The target is a SpaA-like prealbumin fold domain-containing protein from a Saprospiraceae bacterium.

Target sequence: MDKSSALIAVLLALLPSACQREELPSLPTEPPATYSTISVMVRLCDFSEDPFCEATTPIAGANVRIFASEKDLQFGEPVLFQKTTGGDGNARFDQLEGGRYYYLETQASQGIQASIESTPNNGIAYHEVLYFE

Starting nanobody, numbered sequentially rather than by an antibody scheme: QVQLVESGGGLVQPRGSLRLSCAASGFTLSYQNRSWYRQAPGKEREMVSTISSDGSKTNYSDSVKGRFTISRDNAKNTVYLHMNSLKPEDTAVYYCNALGSRSLPWGQGTQVTVSS

Backbone model:
């Protein structure tokens, strides 16, 4: 079972199946934007009591920084986006470019971790950063 | 493409030893927390051991404590599981994970079989 059942807001723009061959009145003046969300969940596992990490607890106040490349993350700049996790341990980054990699650095009192996430063309990537004690 | 590749499994006699390796490619950063998991037939995957990004903190499940040692070589982007005093109960497919992302695919794992 997936424990990351956060609120799902799925915008399904269903195009009609291609039974109609219509010419569009005009091409868009700009290409369609493709963008996505990374929903970061920072959680703590008490490995000695919960070796499967099934009942993790949220880490509030963790600092999450997002970078465009691994090199940028290594140097610590430029930071594309930065948020701290709320009481639920989440930080949500909307309106990211779809279909690409992002590089994340999470800093909590338990330490610093780096991770990588890919975004769908449109949708939500759920990203878990897990600490243990 | 980001991959986790486990290796080093095999068939071993009870009380024998093996060293498993987990190499990461496509993501060369060396400072993620890493874990080893195992899954025996008909059982759910269980966490075996975890190591912090700098290697300074480790943890083990009770079933392997004192017999297994997790280590890492950040220059090689590789995590190891040194398994000693192996028991038939340790028979499983062993996986590593760069923790914290459902978008990272599990590797194929490496089979460890301890004869009874």
């Amino acid at each position: 079972m997936d424990k990351s059942s956060a609120l799902i807001a799925v915008l399904l723009a269903l195009l009609p199946s291609a039974c109609q061959r219509e010419e569009l009145p005009s091409l868009p003046t700009e290409p369609p934007a493709t963008y996505s969300t990374i929903s970061v969940m920072v959680r703590l596992c008490d490995f000695s009591e919960d070796p499967f990490c099934e009942a993790t607890t949220p880490i509030a106040g963790a600092n999450v920084r997002i970078f465009a490349s691994e090199k940028d993350l290594q140097f610590g700049e430029p930071v594309l986006f930065q948020k701290t996790t709320g009481g639920d341990g989440n930080a949500r980054f909307d309106q990211l470019e779809g279909g690409r990699y992002y590089y994340l650095e999470t800093q909590a009192s338990q330490g610093i971790q780096a991770s990588i996430e890919s975004t769908p063309n449109n949708g939500i990537a759920y990203h878990e950063v897990l600490y243990f004690e | 493409q980001v991959q986790l590749v486990e290796s080093g499994g095999g068939l071993v006699q009870p009380r024998g030893s093996l060293r498993l390796s987990c190499a990461a490619s496509g993501f060369t950063l060396s400072y993620q927390n890493r874990s080893w998991y195992r899954q025996a037939p008909g059982k759910e995957r269980e966490m075996v051991s975890t190591i912090s990004s700098d290697g300074s903190k480790t943890n083990y499940s009770d079933s392997v404590k004192g017999r297994f040692t997790i280590s890492r070589d950040n220059a090689k982007n590789t995590v190891y599981l040194h398994m000693n005093s192996l028991k038939p109960e340790d028979t499983a497919v062993y996986y590593c994970n760069a923790l914290g992302s459902r978008s990272l695919p599990w590797g194929q794992g490496t089979q460890v079989t301890v004869s009874s």

All structures and binding outcomes here are computed predictions, and none comes from an experiment.

## Tyr31→His and Thr50→Ser

In the starting binder, Tyr31 of CDR1 rests against the target's Leu73, Gln113 and Ala114, while Thr50 of CDR2 meets target Phe132. The mutant carrying Tyr31→His and Thr50→Ser is dropped: it is predicted to bind worse.

No reliable model of its complex emerges. Both replacements remove nonpolar surface, a plausible cause, but their effects cannot be separated. The starting design remains the current lead.

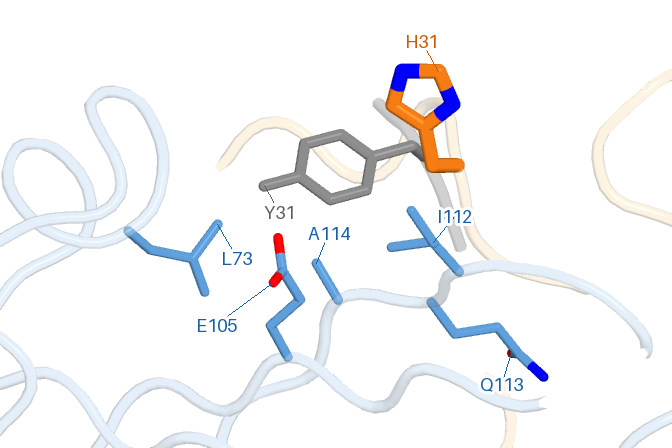
Tyr31→His beside target Leu73, Gln113 and Ala114, with the old side chain gray, the new one orange and target residues blue. Each close-up shows one of several predicted models, with close polar atoms joined by dashes; the description keeps to bonds found in a majority of the models.

## Tyr31→Phe and Ser53→Phe

Tyr31→Phe removes the hydroxyl from the same ring, and Ser53→Phe enlarges a CDR2 residue that only grazes target Ile112. If the binder undergoes both replacements, its complex is expected to form more readily, and this mutant becomes the current lead.

Phe31 lies against target Ala114, and their backbones share a hydrogen bond. Phe53 reaches target Gln113 and Tyr131. The added packing probably outweighs a hydrogen bond lost between binder Asn33 and target Gln113.

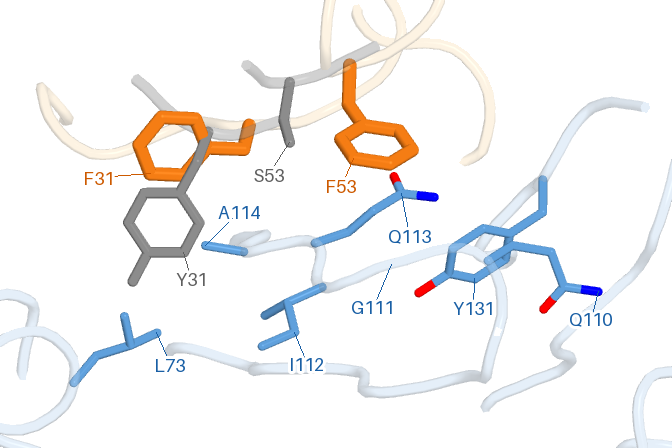
Tyr31→Phe and Ser53→Phe with target Ile112, Gln113, Ala114 and Tyr131.

## Ser30→Thr and Ser103→Val

Binder Ser30 has no lasting contact with the target, whereas Ser103 in CDR3 hydrogen-bonds to the backbone of target Ile116 and touches Glu117. For Ser30→Thr with Ser103→Val, the upshot is weaker predicted binding, so the current lead stands.

Thr30 still finds no partner. Val103 touches both target residues but has no hydroxyl to offer, and a backbone hydrogen bond between binder Gly100 and target Glu128 also disappears. This site seems to reward hydrogen bonding over nonpolar contact.

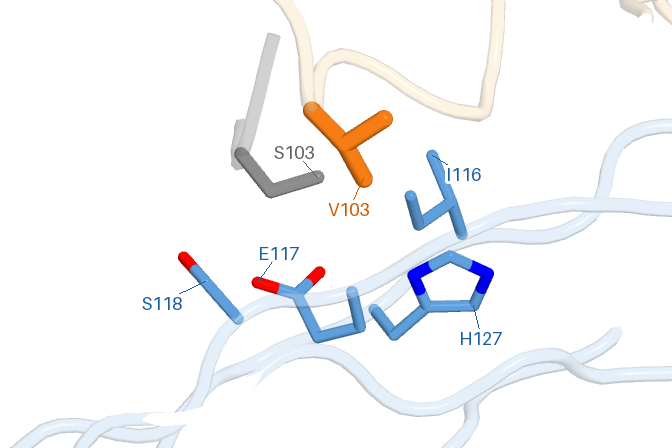
Ser103→Val beside target Ile116 and Glu117.

## Leu99→Phe and Gly100→Lys

In CDR3, Leu99 contacts target Leu130 and Phe132, and Gly100 pairs its backbone with that of target Glu128. Put simply, Leu99→Phe and Gly100→Lys are predicted to make the binder hold far more tightly. Both enter the current lead.

Phe99 keeps leucine's partners and adds target Phe52 and Cys53. Lys100 gives up the Glu128 pairing, bonds to the backbone of those same two added residues and lies along target Leu130. Together they appear to tie a target loop into the interface, even as binder Leu29 leaves target Glu70 and Leu73.

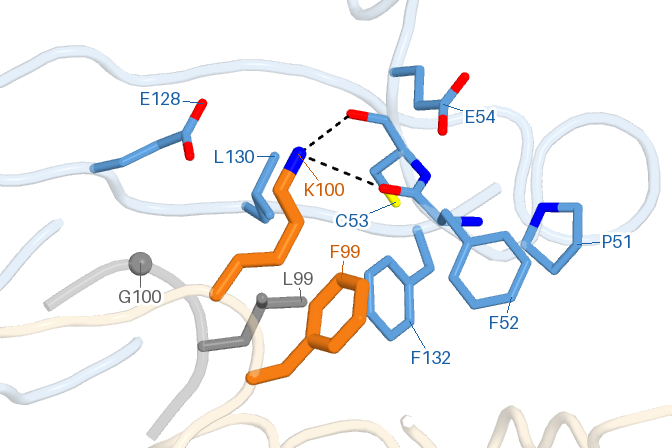
Leu99→Phe and Gly100→Lys among target Phe52, Cys53, Glu128, Leu130 and Phe132.

## Gln32→Met and Ser103→Asn

Gln32 in CDR1 touches target Ser115, and binder Ser103 still engages target Ile116 and Glu117. The mutant with Gln32→Met and Ser103→Asn is kept as the current lead: its computed binding is better.

Met32 extends across target Ala114, Ser115 and Ile116, a largely nonpolar stretch that should suit its flexible thioether. Asn103 retains the bond to the Ile116 backbone and adds one to Glu117, supplying the polar groups that valine lacks. Either replacement could account for the gain.

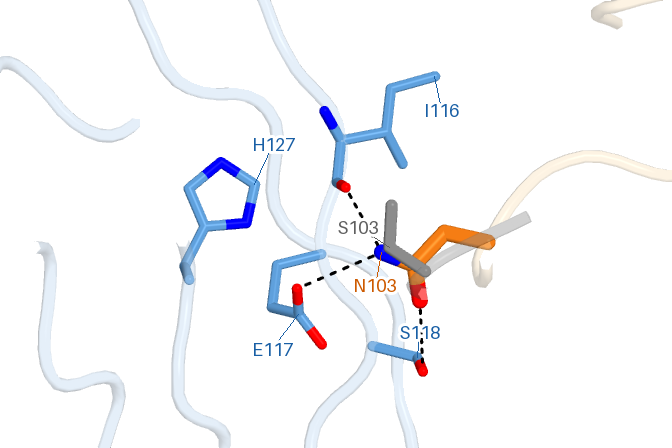
Ser103→Asn beside target Ile116, Glu117 and Ser118.

## Phe31→Lys, Phe53→Ser and Lys100→Gly

Binder Phe31 sits on target Gln113 and Ala114, and binder Phe53 covers target Gly111 through Gln113 and Tyr131. Binder Lys100 now bonds to the backbone of target Phe52 and forms a salt bridge with Glu128. With Phe31→Lys, Phe53→Ser and Lys100→Gly, the complex is predicted to form far less readily, and the mutant is discarded.

It cannot be placed on the target with confidence. Losing two rings and the lysine's polar links at once probably removes too much support.

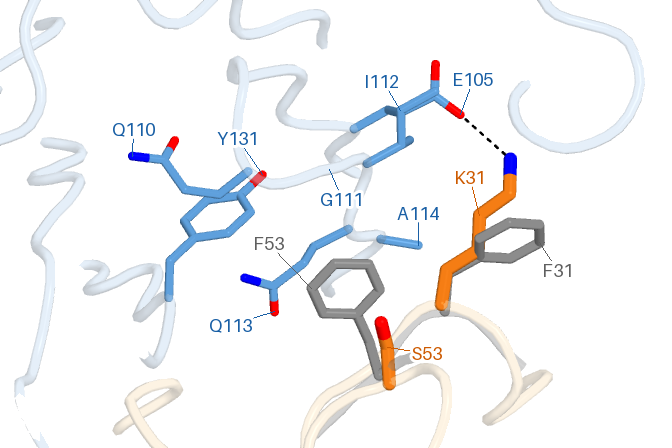
Phe31→Lys and Phe53→Ser near target Gly111 through Ala114 and Tyr131.

## Gly26→Tyr, Phe31→Pro and Met32→Phe

Within CDR1, Gly26 brushes target Glu70, Phe31 pairs with the backbone of target Ala114, and Met32 covers target Ala114 through Ile116. The verdict on Gly26→Tyr, Phe31→Pro and Met32→Phe is much weaker predicted binding, and none is retained.

Tyr26 gains nothing, while Pro31 and Phe32 only skim target Gln113 and Ala114. Proline lacks an amide hydrogen and restricts the backbone, so it may disrupt the pairing, although the other replacements could contribute.

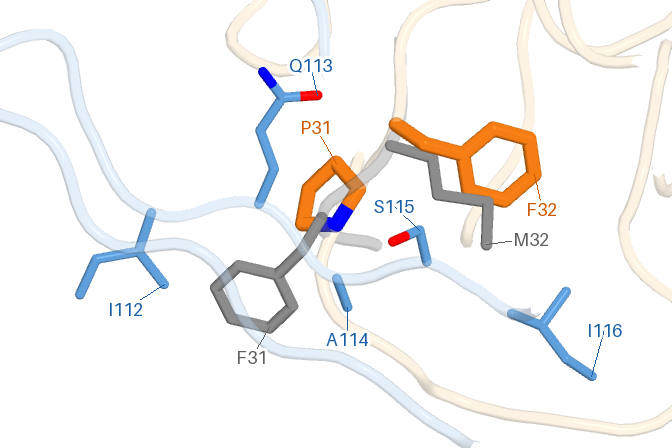
Phe31→Pro and Met32→Phe along target Ile112 through Ile116.

## Phe99→Ile and Leu104→Asn

Binder Phe99 bridges target Phe52, Cys53, Leu130 and Phe132, and Leu104, further along CDR3, leans on target Ile116. In short, Phe99→Ile with Leu104→Asn greatly loosens the modelled grip, leaving the current lead unchanged.

The binder shifts, so that Ile99 meets target Ile116 and Asn104 has no stable partner. A smaller, branched residue and a polar amide are likely poor substitutes at these two hydrophobic sites.

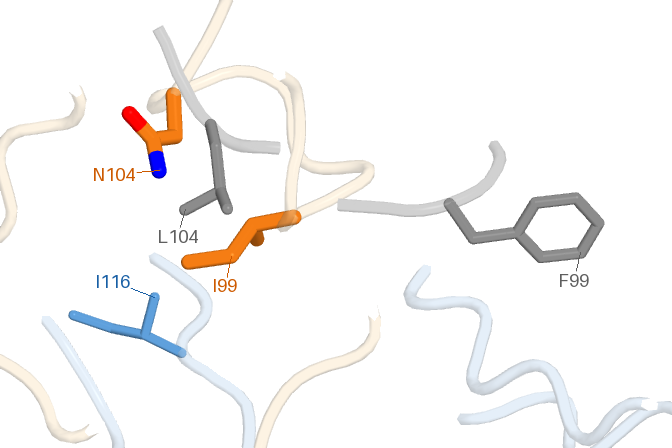
Phe99→Ile and Leu104→Asn near target Ile116, with the old binder superimposed on the new pose.

## Phe27→Asp and Phe31→Glu

Phe27 in CDR1 lies against target Glu70, Leu73 and Gln74, and binder Phe31 against target Gln113 and Ala114. The mutant with Phe27→Asp and Phe31→Glu is rejected: it is predicted to bind far worse.

Its placement is too uncertain to assign contacts. Carboxylates are costly to bury where rings have been, and repulsion from target Glu70 may add to the penalty.

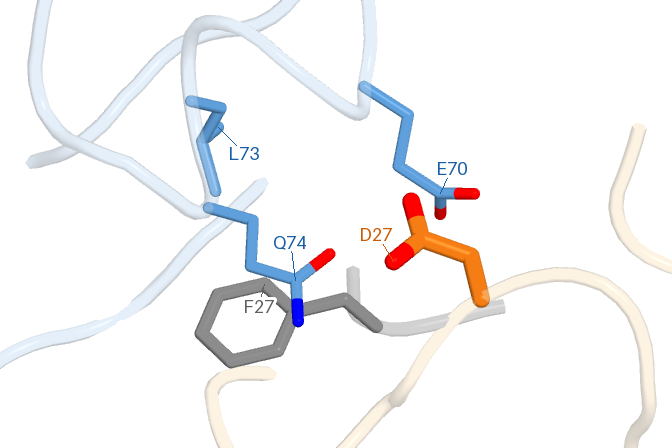
Phe27→Asp near target Glu70, Leu73 and Gln74, with the mutant superimposed on the earlier pose.

## Lys100→Arg and Leu104→Phe

Binder Lys100 links target Phe52 and Glu128, while binder Leu104 touches target Ile116. If the binder takes Lys100→Arg and Leu104→Phe, its complex is expected to form much less readily, so neither is adopted.

Arg100 keeps the salt bridge and bonds to the backbone of target Phe52 and Cys53, and Phe104 still reaches Ile116. Binder Phe27 exchanges target Leu73 and Gln74 for Tyr103, but the contacts do not explain so large a loss.

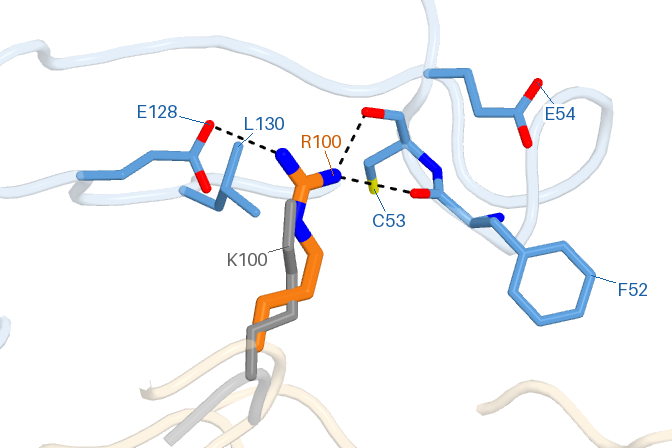
Lys100→Arg among target Phe52, Cys53, Glu128 and Leu130.

## Asn33→Gln and Leu104→Trp

Asn33 in CDR1 hydrogen-bonds to the backbone of target Leu130 and touches Phe132; binder Leu104 rests on target Ile116. For Asn33→Gln with Leu104→Trp, the prediction comes down to far poorer binding, and the current lead stays.

Gln33 preserves both interactions and adds target Gln113, but Trp104 makes no steady contact and the binder moves. The indole may be too bulky for leucine's place, which would also fit the result with phenylalanine, though neither is tested alone.

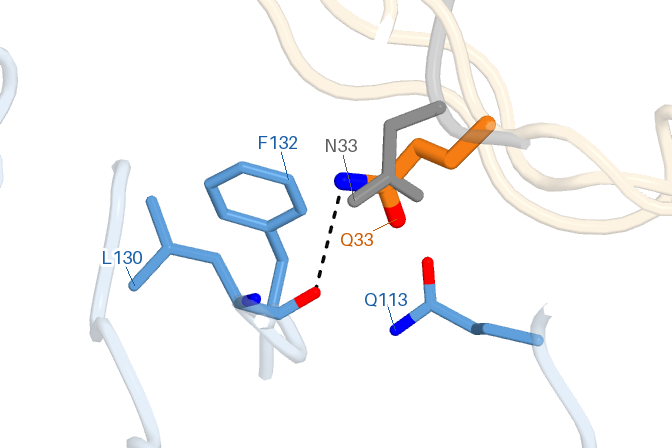
Asn33→Gln with target Gln113, Leu130 and Phe132.

## Thr28→Phe, Asp54→Tyr and Lys57→Phe

Thr28 in CDR1 hydrogen-bonds to target Glu70 through both backbone and side chain. In CDR2, Asp54 scarcely reaches target Gln110, and Lys57 lies along target Phe132 and Glu133. Simply stated, Thr28→Phe, Asp54→Tyr and Lys57→Phe make predicted binding much weaker, and all are set aside.

No dependable arrangement is found. Exchanging the threonine hydroxyl for a large ring beside a carboxylate is one possible cause.

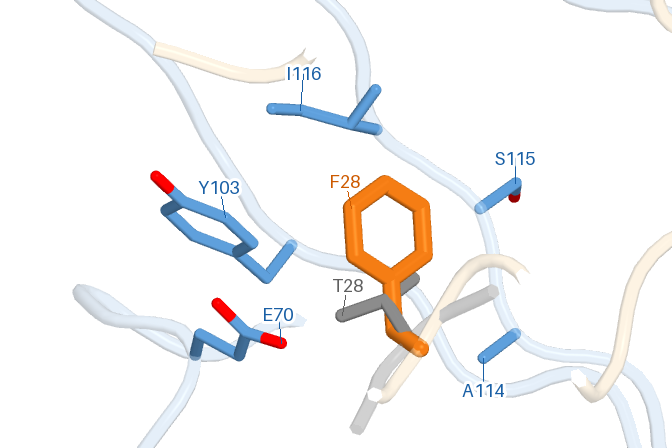
Thr28→Phe near target Glu70, Tyr103 and Ala114 through Ile116.

## Thr50→Asp and Lys100→Met

Binder Thr50 touches target Phe47 and Phe132, and binder Lys100 makes its polar links to target Phe52 and Glu128. The mutant with Thr50→Asp and Lys100→Met is dropped: its computed binding is far worse.

The binder docks differently. Asp50 retains only Phe132, while Met100 lies against target Ser115, Glu128 and Val129 and hydrogen-bonds through its backbone. A charge beside aromatic rings and the loss of lysine's amino group could each disfavor the previous orientation.

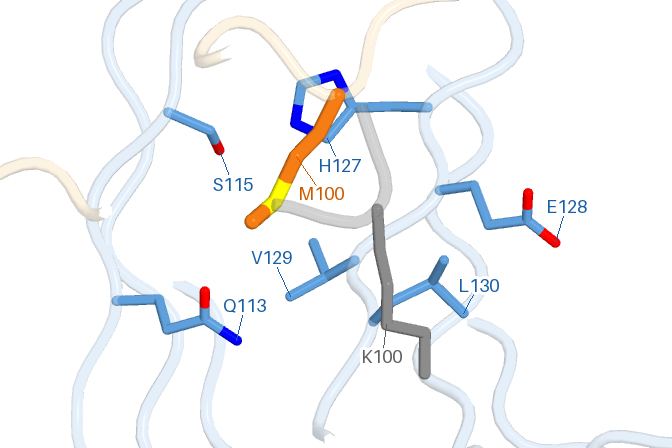
Lys100→Met near target Ser115, His127, Glu128 and Val129, with the old binder superimposed on the new pose.

## Ser52→Thr and Phe53→Trp

In CDR2, Ser52 meets target Phe132, and Phe53 spans target Gly111, Ile112, Gln113 and Tyr131. After Ser52→Thr and Phe53→Trp, the complex is predicted to form far less readily, and the current lead is retained.

Thr52 keeps its partner, but Trp53 holds only Gln113, and binder Phe27 loses its hydrogen bond to target Glu70. That a larger ring touches less suggests a site sensitive to shape.

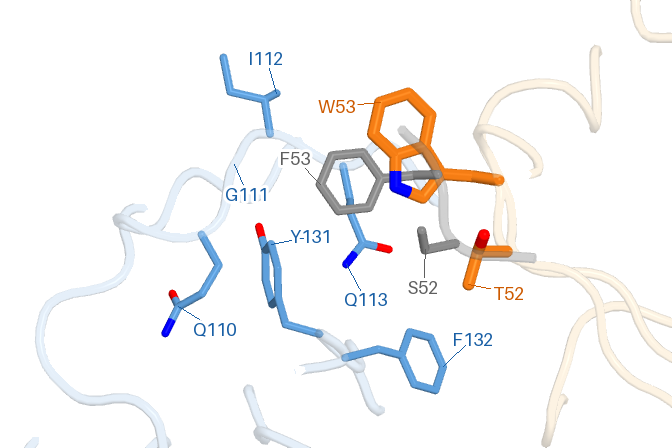
Ser52→Thr and Phe53→Trp with target Gly111 through Gln113, Tyr131 and Phe132.

## Arg34→Met, Asn59→His and Ser101→Gln

Binder Arg34 and Ser101 have no persistent target contacts, while Asn59 in CDR2 touches target Phe47 and bonds to its backbone. The net result of Arg34→Met, Asn59→His and Ser101→Gln is better predicted binding, making this mutant the current lead.

His59 loses the hydrogen bond but contacts both target Phe47 and Pro51. The longer Gln101 bonds to the backbone of target Glu128. CDR1 also resettles, with Gly26 bonding to target Tyr103 and Phe27 moving onto target Ile116. Any of these may help; Met34 has no steady contact, so any effect of it is presumably indirect.

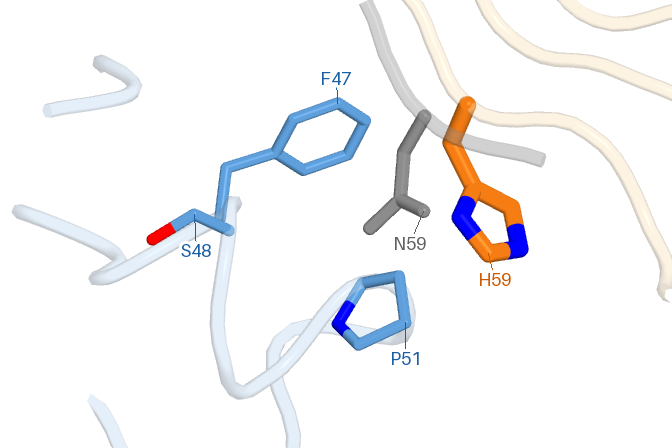
Asn59→His beside target Phe47, Ser48 and Pro51.

## Thr28→Ala and Phe99→Leu

Binder Thr28 now hydrogen-bonds to target Glu70 and Gln74, and binder Phe99 still bridges target Phe52, Cys53, Leu130 and Phe132. Put plainly, Thr28→Ala and Phe99→Leu are expected to make the binder hold much less tightly, and neither is carried forward.

Ala28 hardly reaches Glu70, and Leu99 keeps only Leu130 and Phe132. The loss probably reflects the missing hydroxyl, leucine's shorter reach, or both.

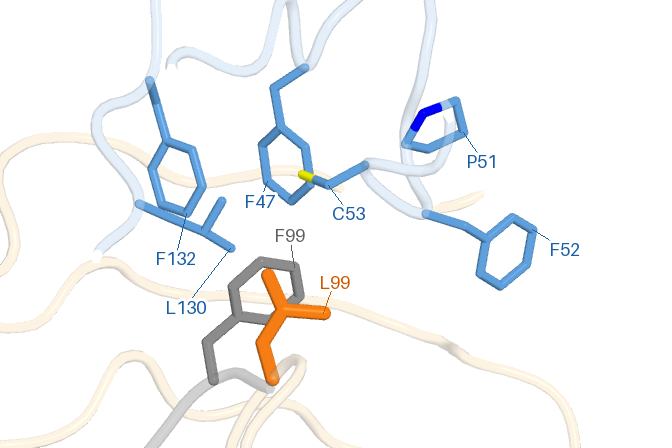
Phe99→Leu among target Phe52, Cys53, Leu130 and Phe132.

## Gly26→Lys and Phe53→Gln

The backbone of binder Gly26 bonds to target Tyr103, and binder Phe53 occupies its site on target Gly111 through Gln113 and Tyr131. The mutant with Gly26→Lys and Phe53→Gln is discarded: it is predicted to bind far worse.

The binder slides, leaving Lys26 without a steady partner and Gln53 bonded to the backbone of target Ala114. That bond apparently cannot make up for the lost ring packing and glycine contact.

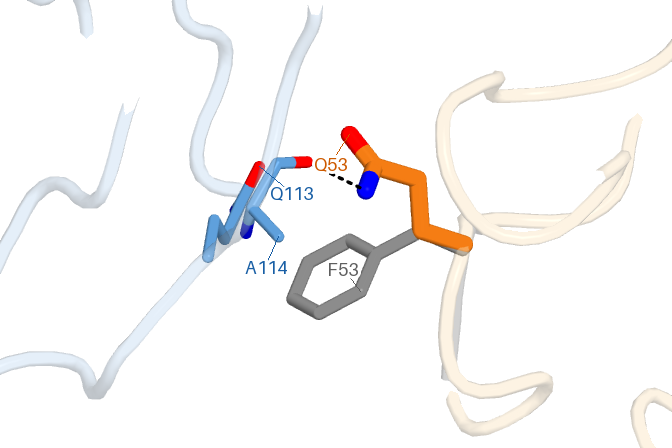
Phe53→Gln near target Gln113 and Ala114, with the old binder superimposed on the new pose.

## What the target asks of a binder

The best design overall carries Tyr31→Phe, Gln32→Met, Arg34→Met, Ser53→Phe, Asn59→His, Leu99→Phe, Gly100→Lys, Ser101→Gln and Ser103→Asn. It is predicted to bind far better than the starting nanobody, through a confidently modelled interface.

Its sequence: QVQLVESGGGLVQPRGSLRLSCAASGFTLSFMNMSWYRQAPGKEREMVSTISFDGSKTHYSDSVKGRFTISRDNAKNTVYLHMNSLKPEDTAVYYCNAFKQRNLPWGQGTQVTVSS

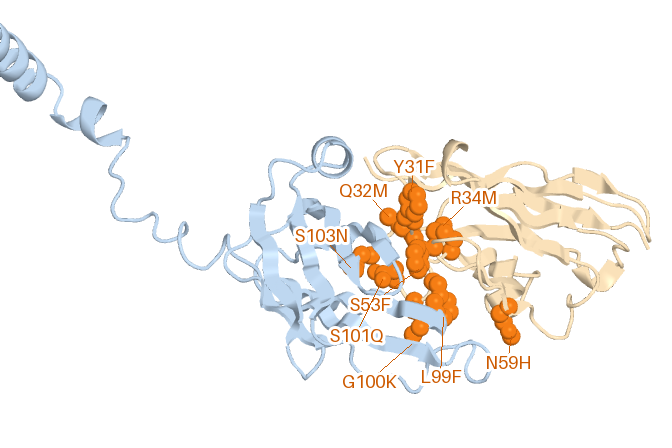
The final complex, with the target pale blue, the binder pale orange and side chains that differ from the start as orange spheres.

Because every mutant combines replacements, preferences at single positions are inferences. The predictions favor phenylalanine at binder position 99, joining the target's Phe52–Cys53 loop to Leu130 and Phe132; at 53, over target Gly111 through Gln113 and Tyr131; and at 31, where the backbone pairs with target Ala114. Nonpolar binder residues Phe27, Met32 and Leu104 gather around target Ile116, while binder Thr50, Lys57 and His59 meet target Phe47.

Around this packing, the predictions favor well-placed polar groups: a threonine hydroxyl at binder position 28 for target Glu70 and Gln74, lysine at 100 for the target loop's backbone, and amides at 101 and 103 for the target's Glu128 backbone and Glu117, respectively.

They disfavor charge at binder positions 27, 31 and 50, proline at 31, aliphatic residues at 99, and loss of side-chain hydrogen bonding at 28, 100 or 103. Extra bulk is also best avoided where a side chain already fits: tryptophan at 53, arginine at 100 and aromatic rings at 104 all occur in mutants with much weaker predicted binding.